Client: The target is an acyltransferase from Rothia nasimurium.

Target sequence: MGIKKSIILIKEYMTYSKFTANSQRWEVLNRRGYPNIQQSIIGHSLRLEGKNITIGEGVFINNDVYIECQAPVIIGDNTAIGPGTRILTATHDSSNPACRAGVVTHHGVQIGKGCWIGANVTILPGTVIGDGAVIGAGAVVTSSLPPHSLSVGIPAKKIKDLPL

Starting binder: MNYTEIEKRLIEIARLLERTGNYGIEVIDVLDEIGDDEELQRIAIAFFEAKMNGEDTVEAVIRKIEEVKEARS

Predicted starting complex, target first:
């Protein structure tokens, strides 16, 4: 049997697969309980874990992006996010040596306007990326980064200022 | 040819997709209205499978509607 399960799977498939055009996916997400996603282009295979996400106008999210959003995730207008990037909001209290993955806590992430986040970037909980920042592919953002800068590496560090 | 209102809407969604390359957002509402109706679910599945296989979705929807109605007898 499983006809009811099939409709649930169709809705998931429609939302996240290539079935839906990248330019239409923001509207599909609005109808599926994400009212704070503005007109944007969102690639296939987006994974959202939580509901607390705001996506600004003109945002481009490439394919295979993973976003935890139990705490607020805000992506500012005109930001582009490369494929395979992960935005994390969950962490654990690590004070107990018998169980380092202790009580879960959630901390938001804020990405400014006009940013260029490279492919396969990992953004850790509680970080702020300033307006106009560029994050090199493969970087791990462990702390907040200044606006209008290029940052690279693990951990990501600013290597130069960008023009205004 | 005697289509129910939901079947007509599925056909029109398929026509919009074939004409424009994008389906109308109302397809989500149609899926909610289909709910637990197994025959309509099979028709909706045929629509999605045809799209993903690059086939004519209008033909697929109409064919599945006719198959479901024949099986009823």
């Amino acid at each position: 049997m499983g006809i009811k399960k099939s409709i649930i799977l169709i809705k998931e498939y429609m939302t996240y697969s290539k079935f839906t055009a990248n330019s239409q996916r923001w509207e599909v997400l609005n109808r599926r309980g994400y009212p704070n996603i503005q007109q944007s282009i969102i690639g296939h295979s987006l994974r959202l874990e939580g509901k607390n996400i705001t996506i600004g106008e003109g945002v481009f999210i490439n394919n295979d992006v993973y976003i935890e959003c139990q705490a607020p995730v805000i992506i500012g207008d005109n930001t582009a996010i490369g494929p395979g990037t992960r935005i994390l909001t969950a962490t654990h209290d690590s004070s107990n040596p018998a169980c380092r993955a202790g009580v879960v806590t959630h901390h938001g992430v804020q990405i400014g306007k006009g940013c260029w986040i490279g492919a396969n970037v990992t953004i850790l909980p509680g970080t702020v990326i300033g307006d106009g920042a560029v994050i090199g592919a493969g970087a791990v953002v462990t702390s907040s980064l200044p606006p209008h800068s290029l940052s690279v590496g693990i951990p990501a560090k600013k290597i130069k200022d960008l023009p205004l | 040819m005697n289509y129910t209102e939901i079947e007509k809407r599925l056909i029109e969604i398929a026509r919009l997709l074939e004409r424009t390359g994008n389906y109308g957002i109302e397809v989500i509402d149609v899926l909610d209205e289909i709910g637990d109706d197994e025959e309509l679910q099979r028709i909706a599945i045929a629509f999605f499978e045809a799209k993903m296989n690059g086939e004519d979705t209008v033909e697929a929807v109409i064919r599945k509607i006719e198959e479901v109605k024949e099986a009823r007898s």

Consultant: All structures and binding changes here are computed predictions, unconfirmed by measurement.

Client: If the binder swapped glutamine 41 to leucine, would binding get stronger?

Consultant: No, it is predicted to weaken. Gln41, in helix 3, rests against target Ile3 and Ile7. Leucine looks suited to those greasy neighbours, but no reliable bound model emerges to explain the loss.

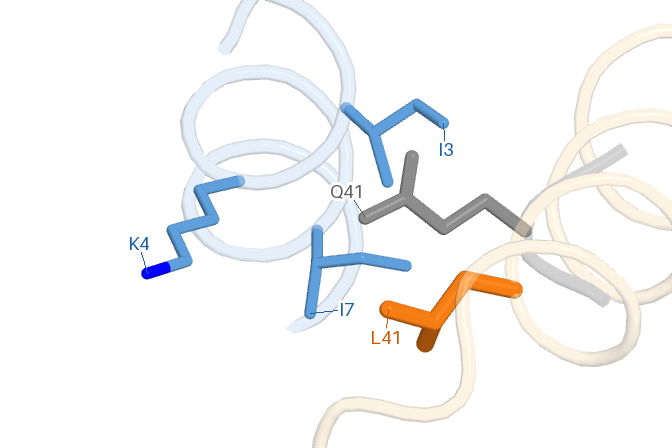
Glutamine 41 (gray) to leucine (orange), with target Ile3, Lys4 and Ile7 (blue). The close-ups each come from a single predicted structure, whose polar contacts are dashed; only those that persist from model to model count as bonds in the text.

Client: Is binding impaired by aspartate 29 to glutamate, glutamate 38 to aspartate and phenylalanine 48 to alanine?

Consultant: Yes, impairment is predicted, with the binder's placement uncertain. Originally, Asp29 pairs with target Arg31, Glu38 touches target Ile3, and Phe48 covers target Ile10, Met14 and Phe19. Losing that ring may matter, but no swap is isolated.

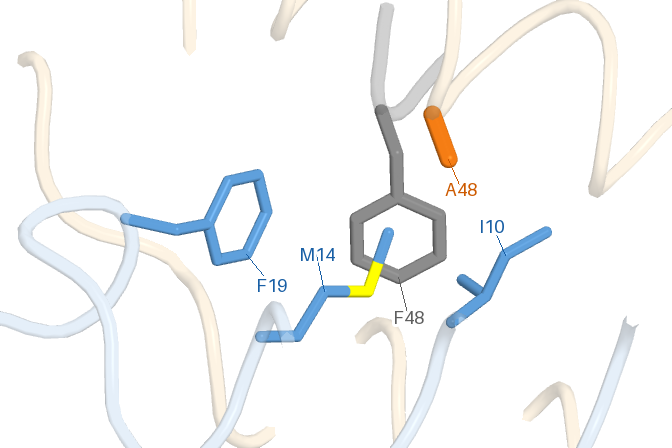
Phenylalanine 48 to alanine, with target Ile10, Met14 and Phe19.

Client: Is complex formation favoured or disfavoured by isoleucine 28 to glutamine, leucine 31 to serine and isoleucine 45 to proline?

Consultant: Strongly disfavoured, in a prediction lacking a dependable pose. The original side chains meet target Met14, Val28, Arg31, Lys11 and Ile10. Polar replacements probably sacrifice hydrophobic contact, while proline may distort helix 3.

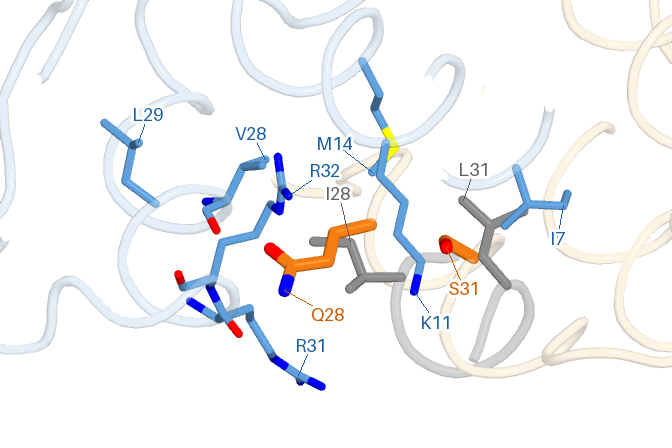
Isoleucine 28 to glutamine and leucine 31 to serine, overlaid on the earlier pose, with target Lys11, Met14, Val28 and Arg31.

Client: Do isoleucine 13 to alanine and tyrosine 23 to phenylalanine disrupt association?

Consultant: No, predicted association is promoted, and this variant becomes the template for further swaps. In the binder's loop, Tyr23 hydrogen-bonds to target Thr20 and Gln24. Phe23 gives those up, keeps target Met14 and Phe19, reaches Tyr13 and bonds backbone to backbone with Phe19. Binder Asn22 gains target Phe19 and Ala21, while binder Phe48 leaves Phe19. Position 13 makes no lasting target contact, though it could contribute indirectly.

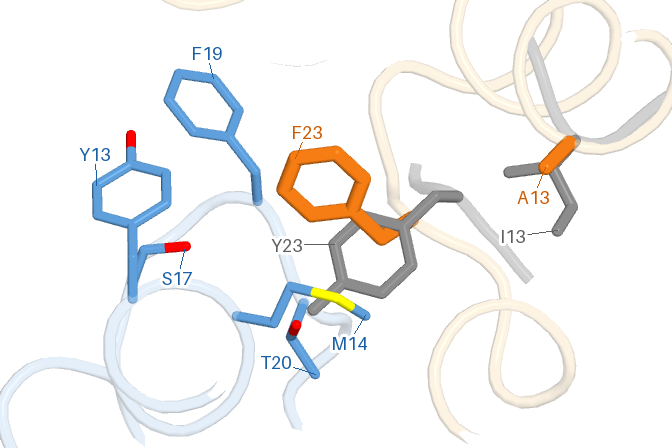
Tyrosine 23 to phenylalanine and isoleucine 13 to alanine, the old binder overlaid on the new pose, with target Tyr13, Met14, Phe19 and Thr20.

Client: Is isoleucine 28 to phenylalanine an upgrade over the template?

Consultant: Yes, a predicted upgrade, and it is carried forward. This helix 2 position keeps target Met14 and Val28 and trades Arg31 for Thr15, although binder Phe23 loses target Tyr13. The ring plausibly fills the space between the target's helices better.

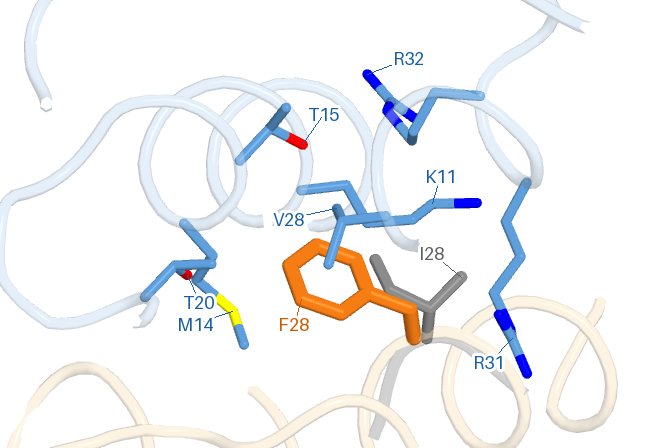
Isoleucine 28 to phenylalanine, with target Met14, Thr15, Val28 and Arg31.

Client: With leucine 17 to phenylalanine and lysine 51 to phenylalanine, would binding strengthen?

Consultant: No, it is expected to weaken. Phe17 newly reaches target Phe19, but Phe51 only grazes that ring, which Lys51 lies against. Binder Leu31 also loses target Met14. The added bulk may shift the fit.

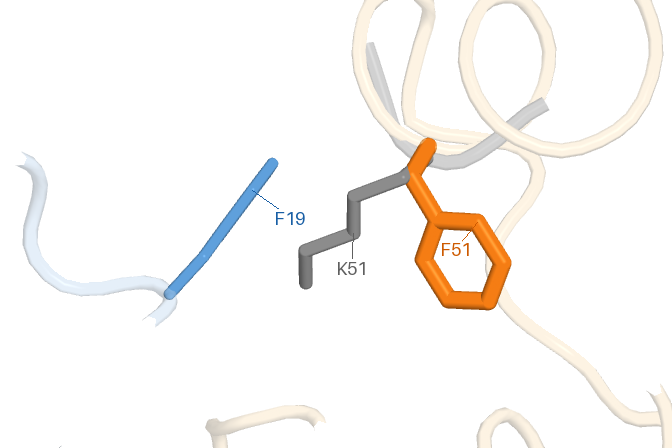
Lysine 51 to phenylalanine, with target Phe19.

Client: Is binding impaired by isoleucine 25 to tyrosine?

Consultant: Yes, severely, the prediction says. Ile25, in helix 2, nestles against target Gln24, Glu27 and Arg31; tyrosine retains only Arg31. Its long ring seems ill-suited to this stretch of helix.

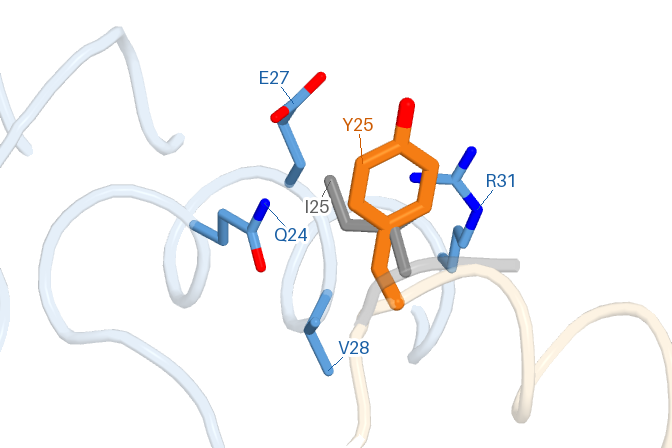
Isoleucine 25 to tyrosine, with target Gln24, Glu27 and Arg31.

Client: Do phenylalanine 23 to tyrosine, leucine 31 to isoleucine and phenylalanine 48 to tyrosine favour or disfavour the complex?

Consultant: They favour it, as modelled, and all three enter the template. Each keeps its target partners: Met14 and Phe19 for Tyr23, Lys11 and Met14 for Ile31, and Ile10, Tyr13 and Met14 for Tyr48. Nearby, binder Ile45 gains target Ile10, and binder Met52 moves from target Tyr13 to Phe19, which binder Asn22 releases. Subtle repacking may help, but the contacts single out no swap.

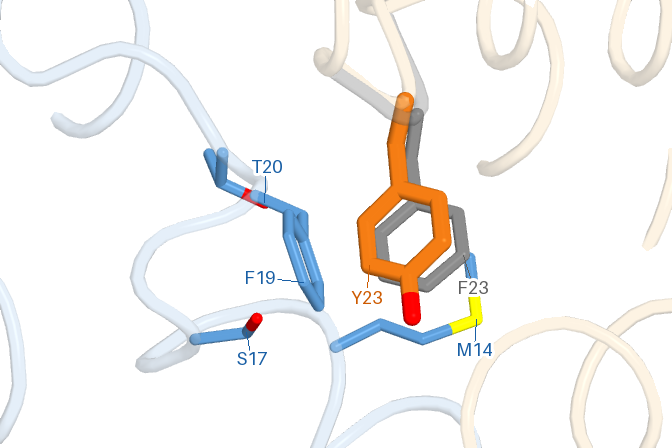
Phenylalanine 23 to tyrosine, with target Met14 and Phe19.

Client: Does phenylalanine 28 to tryptophan disrupt association?

Consultant: Yes, predicted association is badly disrupted. Tryptophan keeps target Met14, Thr15 and Val28 and adds Lys11 and Arg32. However, binder Ile25 loses target Gln24, and binder Met52 loses target Phe19. The larger ring may touch more while wedging its neighbours away.

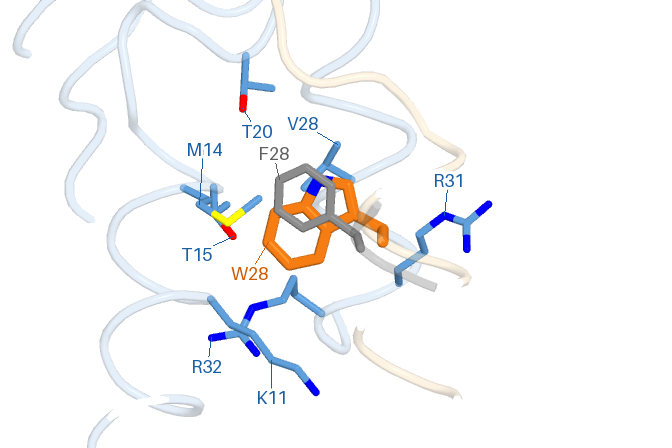
Phenylalanine 28 to tryptophan, with target Lys11, Met14, Thr15, Val28 and Arg32.

Client: Are isoleucine 25 to glutamate, glutamine 41 to valine and alanine 44 to lysine an upgrade?

Consultant: No, a steep predicted downgrade, without a trustworthy pose. Glutamate could repel target Glu27, which Ile25 contacts. Gln41 touches target Ile7 and Ala44 skims it, so lysine might crowd a nonpolar spot.

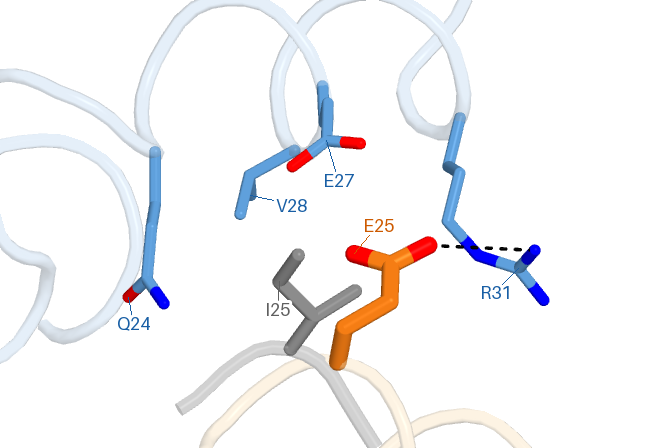
Isoleucine 25 to glutamate, with target Gln24, Glu27 and Arg31.

Client: Would alanine 44 to aspartate and methionine 52 to isoleucine strengthen binding?

Consultant: No, computed binding weakens greatly, and the docking is unresolved. Aspartate would put charge near target Ile7, and branched isoleucine may lack methionine's reach to target Phe19. Either could be responsible.

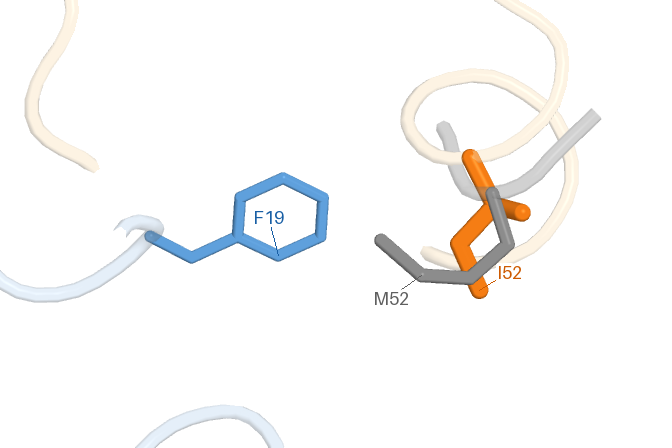
Methionine 52 to isoleucine, with target Phe19.

Client: Is binding impaired by asparagine 22 to aspartate and phenylalanine 28 to leucine?

Consultant: Yes, heavy impairment is predicted, with no convincing arrangement. Leucine may cover target Met14, Thr15 and Val28 less fully than the ring, while aspartate adds charge where Asn22 meets target Ala21.

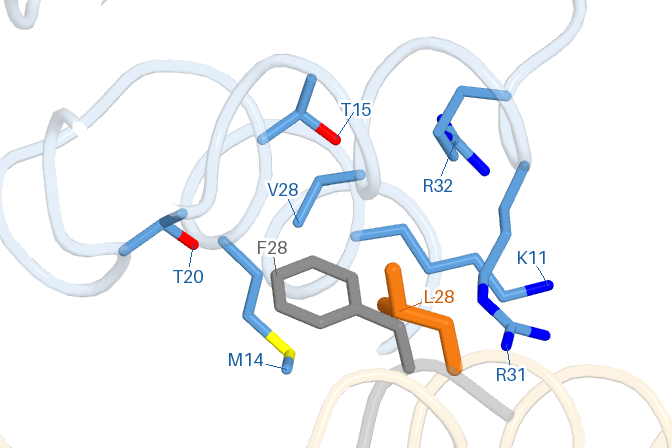
Phenylalanine 28 to leucine, with target Met14, Thr15 and Val28.

Client: Is the complex favoured or disfavoured by phenylalanine 28 to valine, isoleucine 45 to glutamate and tyrosine 48 to threonine?

Consultant: Sharply disfavoured in the model. Binder Val28 touches target Val28 and Arg31 but misses Met14 and Thr15. Thr48 loses target Ile10, beside which Glu45 now places a charge while also reaching target Lys5. Together, the swaps probably thin the hydrophobic core of the interface.

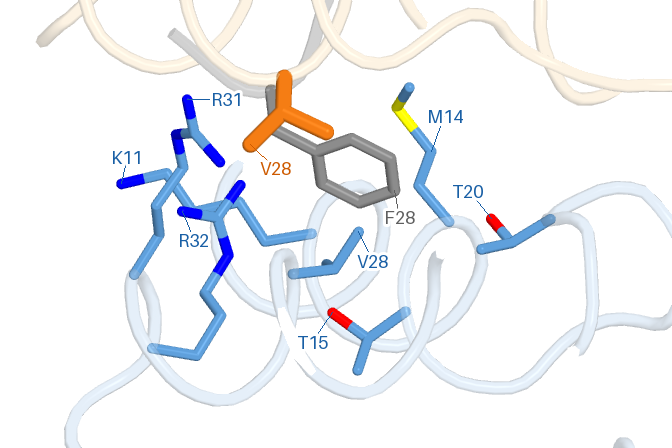
Phenylalanine 28 to valine, with target Met14, Thr15, Val28 and Arg31.

Client: Do tyrosine 23 to isoleucine and isoleucine 25 to glutamate disrupt association?

Consultant: Yes, major disruption is expected, and the new contacts are uncertain. The binder forfeits the ring against target Met14 and Phe19, and again brings an acid toward target Glu27; both may hurt.

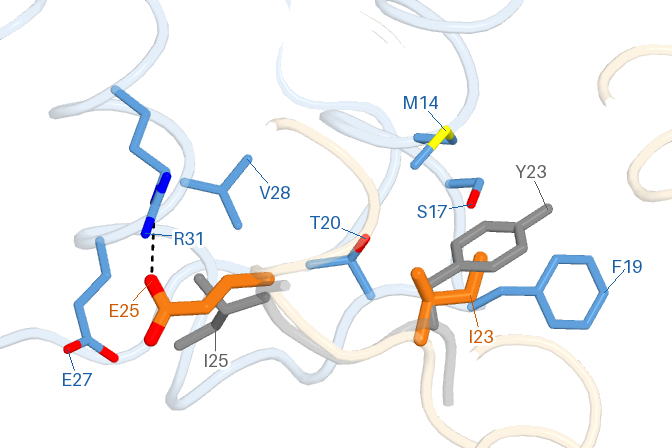
Tyrosine 23 to isoleucine and isoleucine 25 to glutamate, with target Met14, Phe19, Glu27 and Arg31.

Client: Are tyrosine 23 to alanine, isoleucine 31 to leucine and lysine 51 to methionine an upgrade?

Consultant: No, a large predicted downgrade. Ala23 keeps only the backbone bond to target Phe19, Leu31 trades target Met14 for Ile10, and binder Phe28 slips off target Met14 and Thr15. Met51 adds target Tyr13 and Met14, apparently without compensating. Leu31 serves in earlier templates, so the missing ring is a likelier suspect.

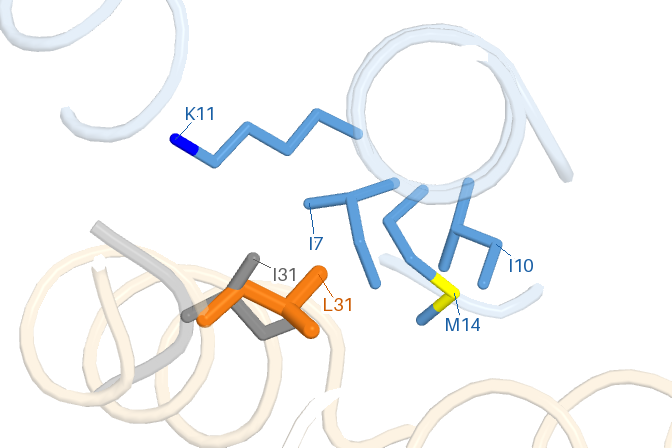
Isoleucine 31 to leucine, with target Ile10, Lys11 and Met14.

Client: With glycine 21 to phenylalanine, asparagine 22 to tryptophan and aspartate 29 to tyrosine, would binding strengthen?

Consultant: No, it is predicted to be far weaker. Both new loop rings touch target Ala21, and Trp22 hydrogen-bonds to target Gln24, but binder Tyr23 loses target Met14 and Phe19, suggesting a displaced loop. Tyr29 hydrogen-bonds to target Glu27 and leans on Arg31, sacrificing the salt bridge.

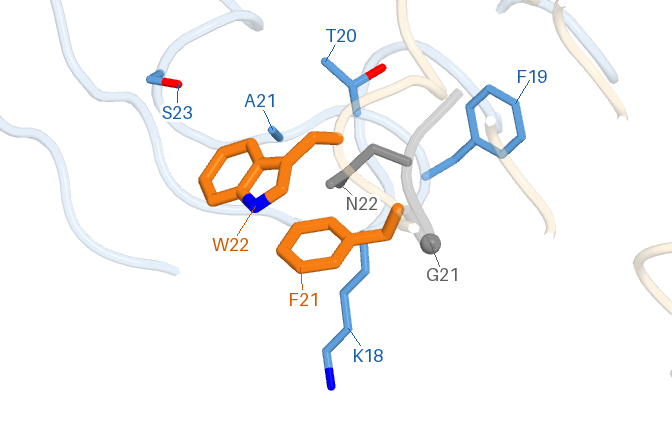
Asparagine 22 to tryptophan and glycine 21 to phenylalanine, with target Phe19 and Ala21.

Client: Which design comes out best?

Consultant: The template combining isoleucine 13 to alanine, isoleucine 28 to phenylalanine, leucine 31 to isoleucine and phenylalanine 48 to tyrosine. Its interface is confidently modelled, and its predicted binding far exceeds the start's.

Its sequence: MNYTEIEKRLIEAARLLERTGNYGIEVFDVIDEIGDDEELQRIAIAFYEAKMNGEDTVEAVIRKIEEVKEARS

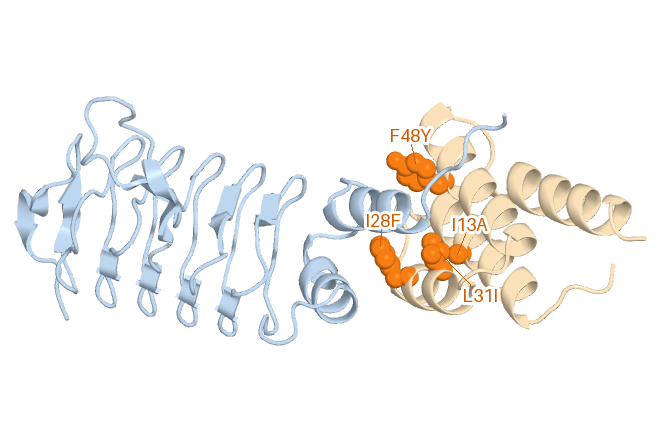
The final complex, target pale blue and binder pale orange, with side chains differing from the start as orange spheres.

Client: What does this target want from a binder?

Consultant: The predictions favour hydrophobic cover around target Met14 and Phe19. On the binder, that means phenylalanine at 28, tyrosine or phenylalanine at 23 and 48, and a loop bonding to the backbone of target Phe19. Binder Ile25, Val27, Ile31, Ile45, Lys51 and Met52 extend the contact, while Asp29 and Asp32 form salt bridges with target Arg31 and Lys11, respectively.

They argue directly against tryptophan at binder position 28, tyrosine at 25 and leucine at 41. Less certainly, since those swaps come in groups, they discourage shrinking the central rings, enlarging loop positions 21 and 22, or placing charge at 25, 44 or 45.